Interviewer: The target is N-acetylglutamate synthase from Bacteroidota: MINYNNKVFVPLSNSENGEVDLSMRFVYQQTGNIVTSTYSGGRIRAGHLIALVDEQGNLDMRYHQVNDKGEITTGICKSTPEQLPNGKIRMHEKWQWTSGDQSEGESLLEEL

The starting nanobody, numbered sequentially along its chain, is: QVQLVESGGGMVQPGGSLRLSCAASGFTPYFAVDSWVRRAPGKGPEWVSDIIRIVEITYYADSVKGRFTISRDNAKNTLYLQMNSLKPEDTALYYCVKKYYDIDQFVVSWGQGTQVTVSS

This is the structural model for those sequences.
């Protein structure tokens, strides 16, 4: 089982309708099967995610954040881990806004 | 799910070159990671190279760095592996692998493999 505690993830790509900037860093914390992160950067002034981790390390994630227009935006995300040969993790993410236009997107992140 | 068909394998002497191709048909995922994986006789799968389609970032196993080059032709929906300076230890069945979301399901699709044999 993957342990996400204190892992740092960096975005490699994101759909254009997302708010995440490729310069951002996500530091994950884990207690039991719960993963959290507080983050900011790009169009996000303040953000928080919480996720449940399954036996394969998949994350069932909810996030909420304040954007650069002062709006609260919310969404869901499914994250699938891929363990790389160097032992680091690549996350394949499928997300959907639950606020605004409710559009979908994808992103890729890798462990720093 | 995509269908993947590898080609371009064969027998070659040490120091030779081959170019593997992987034609993809069906749904063409935008946020895919494409990989080459090989399996030598009596061994498990060994990752060789990745390319992240949307940003074209490439990665290589240490054993192939400087000798192998992964690339894509998006118009032909085809993944390539250029293999130069081949060694007997490169002998293996080479698989094309695609990792992607199909709607809400994360899918790993494999081709049938193409044999590369390096011997004098």
């Amino acid at each position: 089982m993957i342990n996400y505690n204190n892992k740092v993830f960096v975005p490699l790509s994101n759909s254009e309708n997302g708010e995440v900037d490729l310069s951002m860093r996500f530091v994950y914390q884990q207690t039991g099967n719960i993963v959290t992160s507080t983050y900011s950067g790009g169009r996000i002034r303040a953000g928080h995610l919480i996720a449940l981790v399954d036996e394969q390390g998949n994350l069932d994630m909810r996030y909420h954040q304040v954007n650069d227009k002062g709006e609260i935006t919310t969404g869901i995300c499914k994250s699938t881990p891929e363990q790389l040969p160097n032992g680091k993790i690549r996350m394949h993410e499928k997300w959907q806004w639950t606020s605004g236009d409710q559009s979908e997107g994808e992103s890729l992140l890798e462990e720093l | 799910q995509v269908q993947l068909v590898e080609s371009g394998g064969g027998m070659v002497q040490p120091g030779g070159s081959l170019r593997l191709s992987c034609a993809a048909s069906g749904f063409t995922p935008y946020f895919a990671v494409d990989s080459w994986v090989r399996r030598a006789p009596g061994k498990g799968p060994e990752w060789v190279s990745d390319i992240i389609r949307i940003v074209e970032i490439t990665y290589y196993a240490d054993s192939v760095k400087g000798r192998f080059t992964i690339s894509r032709d998006n118009a032909k929906n085809t993944l390539y592996l250029q293999m130069n300076s081949l060694k007997p230890e490169d002998t293996a069945l080479y698989y094309c692998v695609k990792k992607y979301y199909d709607i809400d399901q994360f899918v790993v699709s494999w081709g049938q493999g193409t044999q590369v044999t390096v011997s004098s």

Designer: All the structures and binding effects here are computed predictions that only experiments could confirm.

Interviewer: The first round makes F31Y and I52W in the binder. F31 in CDR1 lies against target S13, N14, S15 and E106, while I52 in CDR2 grazes target L12, R90, L108 and E110. What happens?

Designer: The variant is inferior by the score, so the start remains our template, the best design so far. No reliable pose emerges. The added hydroxyl or the bulky indole may crowd the interface.

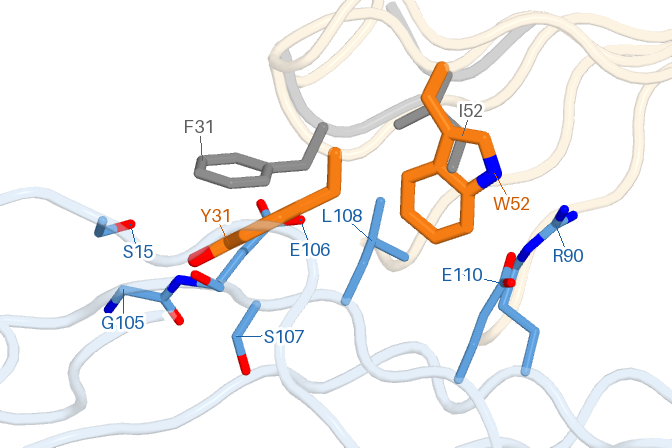
F31Y and I52W are overlaid on the template's pose near target S15, R90, E106, L108 and E110, with old side chains gray, new ones orange and target residues blue. Dashes in these pictures mark polar contacts in a single prediction; the text goes by what most predictions agree on, which may be fewer bonds.

Interviewer: What about F31W with I54L, where the CDR2 isoleucine just brushes target S13?

Designer: That pair also scores as inferior. Its placement is uncertain, so I can only suggest that tryptophan is too large for the phenylalanine's spot along target S13 to S15.

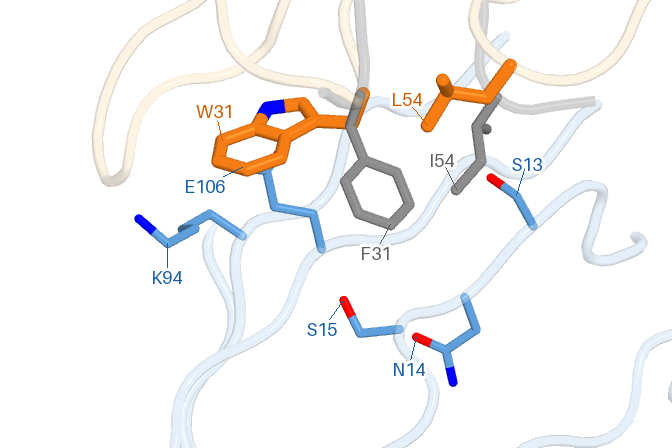
F31W and I54L are overlaid on the template's pose beside target S13, N14, S15 and E106.

Interviewer: Suppose F31W comes with Y59G. Y59 in CDR2 hydrogen-bonds to target E110.

Designer: The score is inferior to the template's, and there is no dependable pose. Glycine cannot supply that side-chain bond, though either change could be responsible.

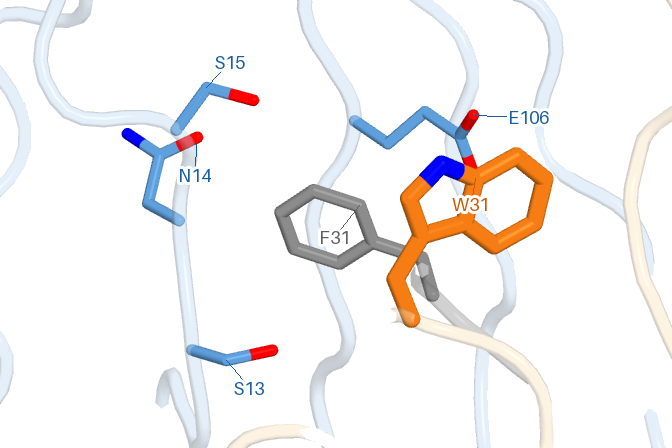
F31W is overlaid on the template's pose against target S13, N14, S15 and E106.

Interviewer: And I52N with Y59K, replacing the light contact near target L108 and the bond to E110?

Designer: Inferior by the score, with the binding geometry unresolved. Lysine near a glutamate sounds attractive, but it may not reproduce the tyrosine's bond, and polar asparagine may suit the target's leucines poorly.

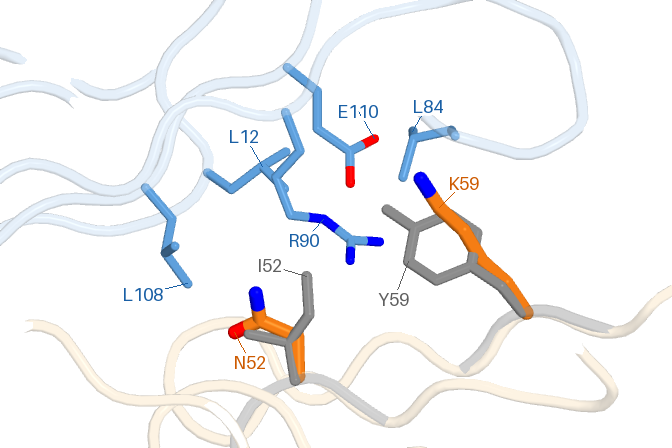
I52N and Y59K are overlaid on the template's pose near target L12, R90, L108 and E110.

Interviewer: How do F31K and I54T fare? Both original residues sit by target S13.

Designer: They give an inferior score and no trustworthy structure. Both reduce nonpolar surface, which could weaken the predicted packing there.

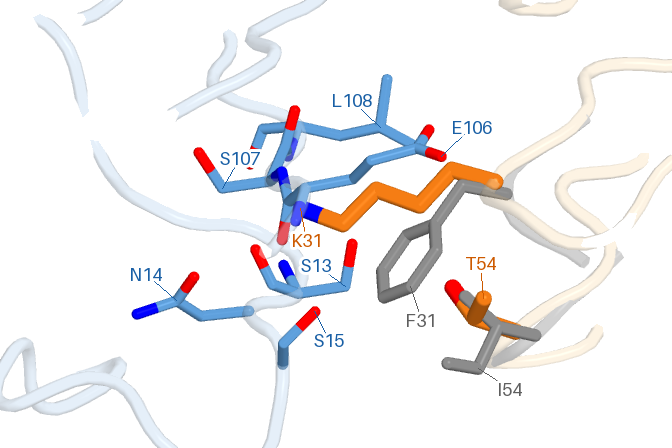
F31K and I54T are overlaid on the template's pose along target S13 to S15 and E106 to L108.

Interviewer: In CDR3, K99 forms a salt bridge with target E82. Y101 hydrogen-bonds to target T80 and the backbone of K78 and H92, and rests on H92, E93 and K94. What do K99H and Y101H do?

Designer: The template stays superior by the score. The variant has no clear pose, but histidine is shorter than either residue and mostly neutral, so it probably replaces neither well.

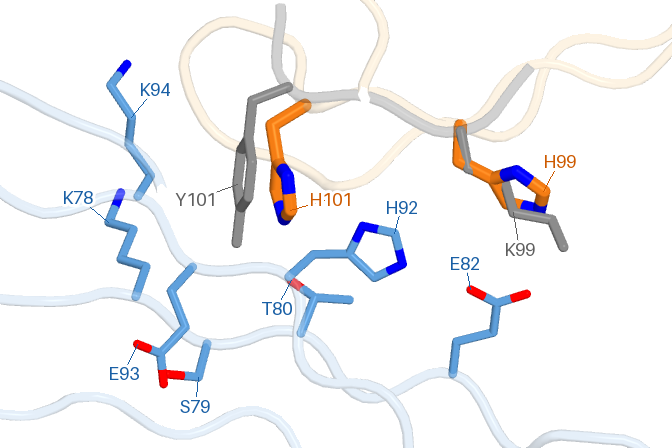
K99H and Y101H are overlaid on the template's pose near target K78, T80, E82, H92 and K94.

Interviewer: Next are F31V and Y59R, replacing the ring beside target S13 to S15 and the partner of E110.

Designer: This scores as inferior, and its contacts cannot be read reliably. Valine may cover too little surface. Neither pair that puts a positive charge at binder position 59 improves on the template.

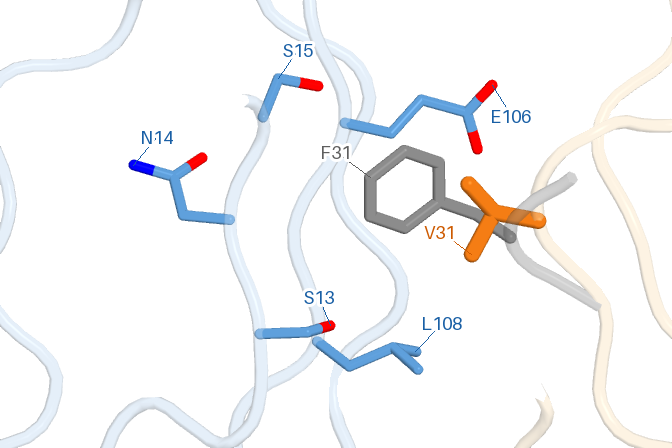
F31V is overlaid on the template's pose beside target S13 to S15, E106 and L108.

Interviewer: What about P29S with Y101W? P29 in CDR1 has no stable target contact, and Y101 has its hydrogen bonds and its seat on target H92 to K94.

Designer: This is far superior by the score and becomes the template. S29 hydrogen-bonds to target E106. W101 gives up the tyrosine's hydrogen bonds but spreads across target K78, H92, E93, K94 and E106. Elsewhere, binder I52 settles against target R90, while binder V33 loses target L108 and binder D104 loses its salt bridge to target K94. The broad indole plausibly suits these strands, whose long charged side chains have nonpolar stems. The serine may contribute too, and this round cannot separate them.

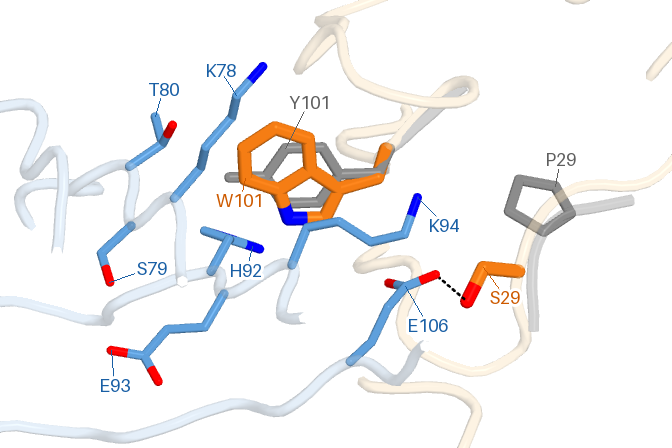
Y101W and P29S are shown with target K78, T80, H92, E93, K94 and E106.

Interviewer: Then come V55M and W101H. V55 in CDR2 skims target L12 and S13, and W101 covers the patch you just described.

Designer: The result is far inferior by the score. M55 lies against target S13, while binder I54 loses its contact there. H101 keeps target H92 to K94 and hydrogen-bonds to E106, but no longer reaches K78. Binder D104 also ends up near the like-charged target E104. The smaller ring and that repulsion could both matter.

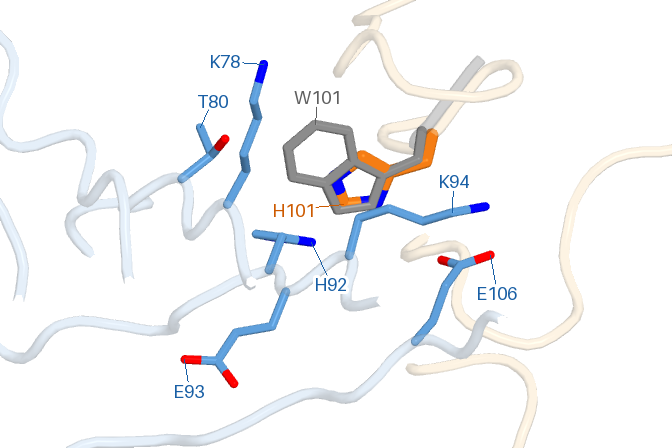
W101H is shown with target K78, T80, H92, E93, K94 and E106.

Interviewer: What of I54V and E56G in CDR2? In this template I54 rests on target S13, and E56 has no lasting contact.

Designer: The pair is superior by the score, and both changes carry forward. V54 still meets target S13, and G56 gains no partner, so the contacts do not explain the improvement.

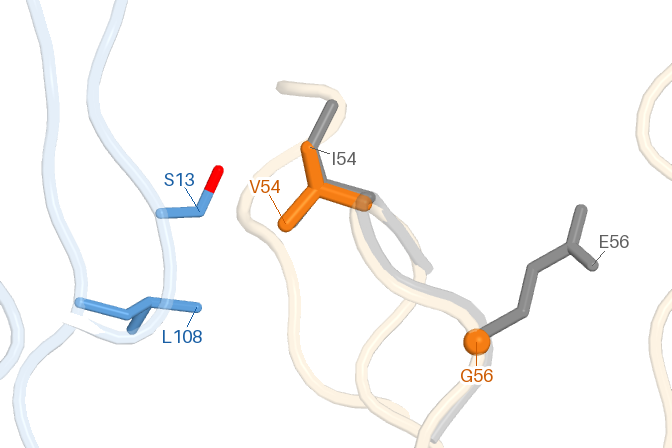
I54V and E56G are shown with target S13 and L108.

Interviewer: Now D50G and F106S. Binder D50 forms a salt bridge with target R90, although it is near the like-charged E82. Binder F106 lies on target T80 and H92.

Designer: By the score, that is far inferior, and no convincing pose is found. Removing a charge pair and an aromatic contact together probably costs more than any relief from repulsion returns.

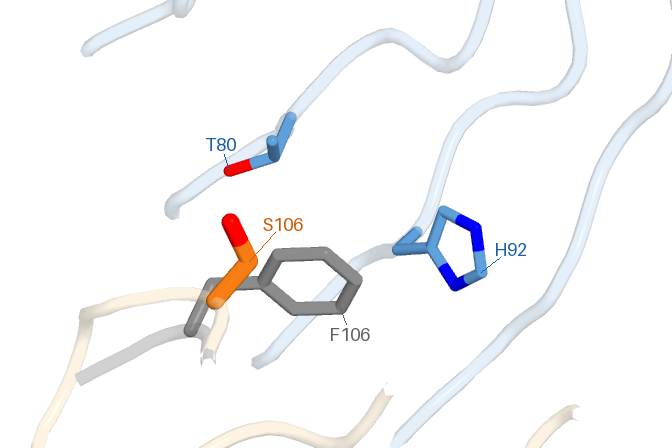
F106S is overlaid on the template's pose beside target T80 and H92.

Interviewer: How about Y30K and I103G? Y30 in CDR1 has no consistent contact, and I103 in CDR3 uses its backbone to hydrogen-bond to target K94.

Designer: A superior score makes this the new template. K30 has no regular partner either, and G103 keeps the bond, which needs no side chain. Glycine might let the loop sit more comfortably, but the contacts show no clear cause.

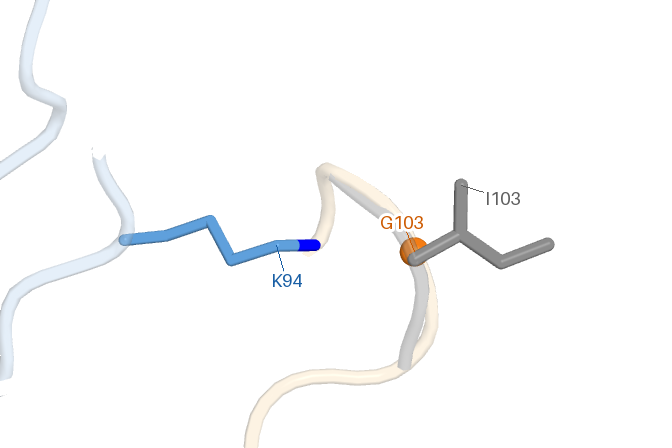
I103G is shown with target K94.

Interviewer: Take I52L with Y59W. I52 leans on target R90, and Y59 still bonds to target E110.

Designer: That variant scores as far inferior. L52 shifts to target L12 and L108, and W59 has no persistent contact. Target L108 also gains binder V33 and loses binder F31. Losing the tyrosine's hydrogen bond is a plausible cost, although the rearranged packing may share the blame.

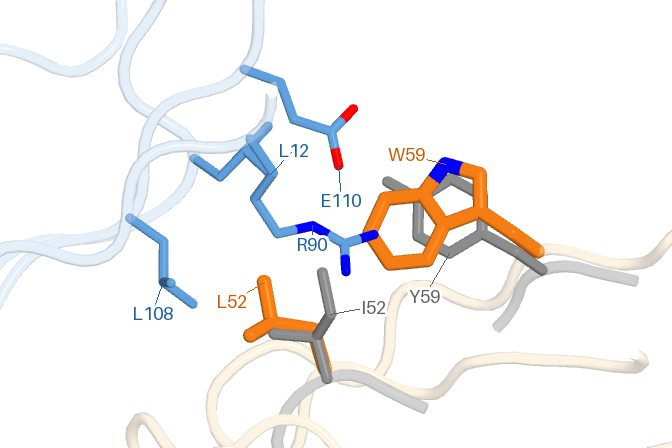
I52L and Y59W are shown with target L12, R90, L108 and E110.

Interviewer: And K99F with W101E? K99 pairs with target E82, while W101 now spans target K78, T80, H92 to K94 and E106.

Designer: Far inferior by the score, without a credible pose. Phenylalanine cannot form the salt bridge, and glutamate would trade a broad ring for a negative charge near target E93 and E106. Either could disrupt the CDR3 contacts.

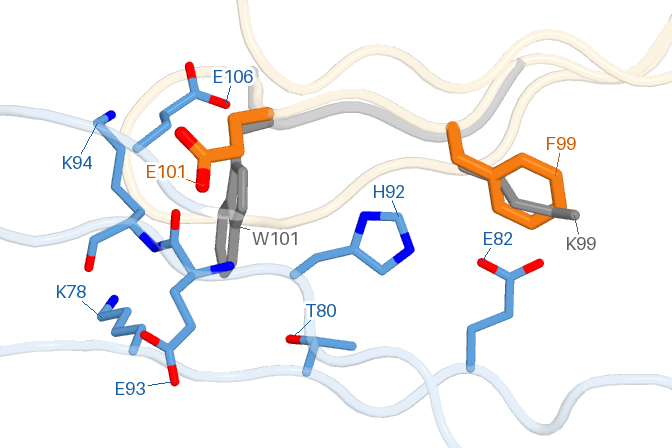
W101E and K99F are overlaid on the template's pose near target K78, E82, H92, E93, K94 and E106.

Interviewer: What happens with F31T and I52L? Here F31 covers target S13 to S15 and E106 to L108, and I52 touches target R90.

Designer: The design is inferior to the template by the score. T31 hydrogen-bonds to target E106 and touches S107, but loses S13 to S15 and L108. L52 again leaves target R90, this time for L108 alone. The new bond apparently does not make up for the lost packing.

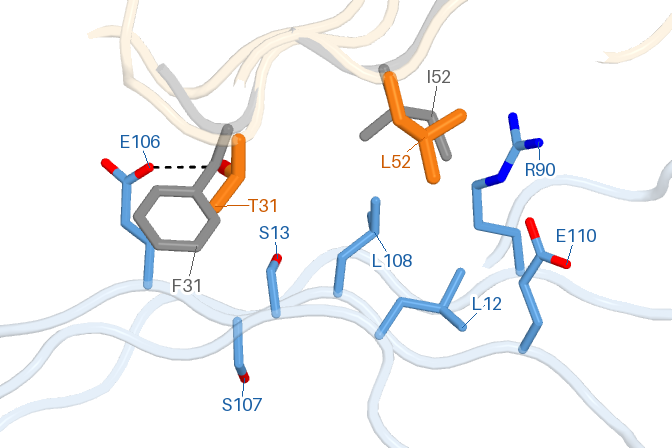
F31T and I52L are shown with target L12, S13, R90 and E106 to L108.

Interviewer: And F31Y with W101L, changing the rings that lie on target S13 to S15 and on K78, T80 and H92 to K94?

Designer: The score comes out inferior. Y31 keeps most of the packing and adds hydrogen bonds to the side chain and backbone of target S15. L101 loses target K78 and T80. Binder D104 comes to rest on target K78 and K94, but binder K99 nears the like-charged target R90, binder V33 loses target H92, and binder G103 loses its bond to target K94. Leucine may be too small to hold CDR3 in the same arrangement, though the tyrosine's effect is not isolated.

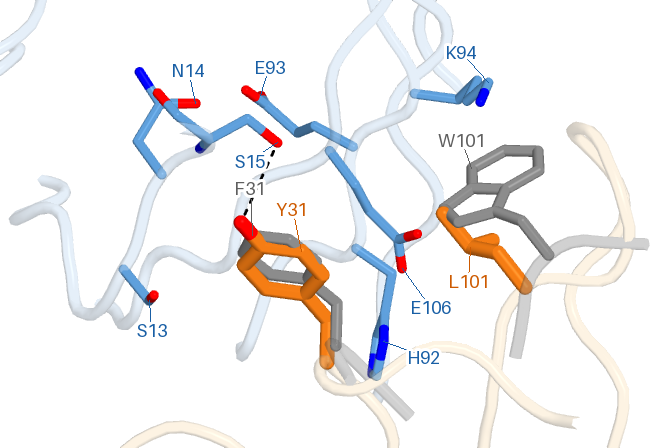
F31Y and W101L are shown with target S13 to S15, H92 to K94 and E106.

Interviewer: Which design ranks highest overall?

Designer: The one carrying P29S, Y30K, I54V, E56G, Y101W and I103G. It is far superior to the start by the score, and its interface is predicted with confidence: QVQLVESGGGMVQPGGSLRLSCAASGFTSKFAVDSWVRRAPGKGPEWVSDIIRVVGITYYADSVKGRFTISRDNAKNTLYLQMNSLKPEDTALYYCVKKYWDGDQFVVSWGQGTQVTVSS

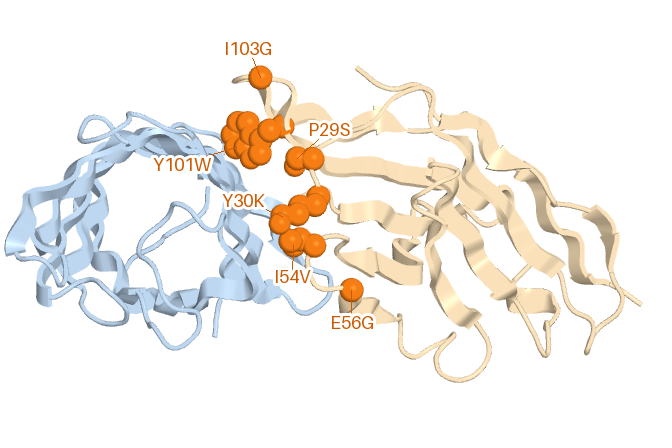
The final complex shows the target in pale blue and the binder in pale orange, with side chains that differ from the start as orange spheres.

Interviewer: So what does this target want from a binder?

Designer: The predictions favor aromatic rings laid across its strands, with polar partners alongside. That means tryptophan at binder 101 over target K78, T80 and H92 to K94, phenylalanine at binder 31 across target S13 to S15 and E106 to L108, and binder F106 on target T80 and H92. They favor salt bridges from binder K99 to target E82 and binder D50 to target R90, and hydrogen bonds from binder Y59 to target E110 and binder S29 to target E106. Binder V33 and I52 add nonpolar contact at target R90, as framework W47 does at target P85. Valine suffices at binder 54, and glycine at binder 103.

Because the changes come in pairs, individual preferences remain inferences. Still, the predictions argue against smaller side chains at binder 101, replacing F31 or Y59, removing either salt bridge, or exchanging I52 even for leucine.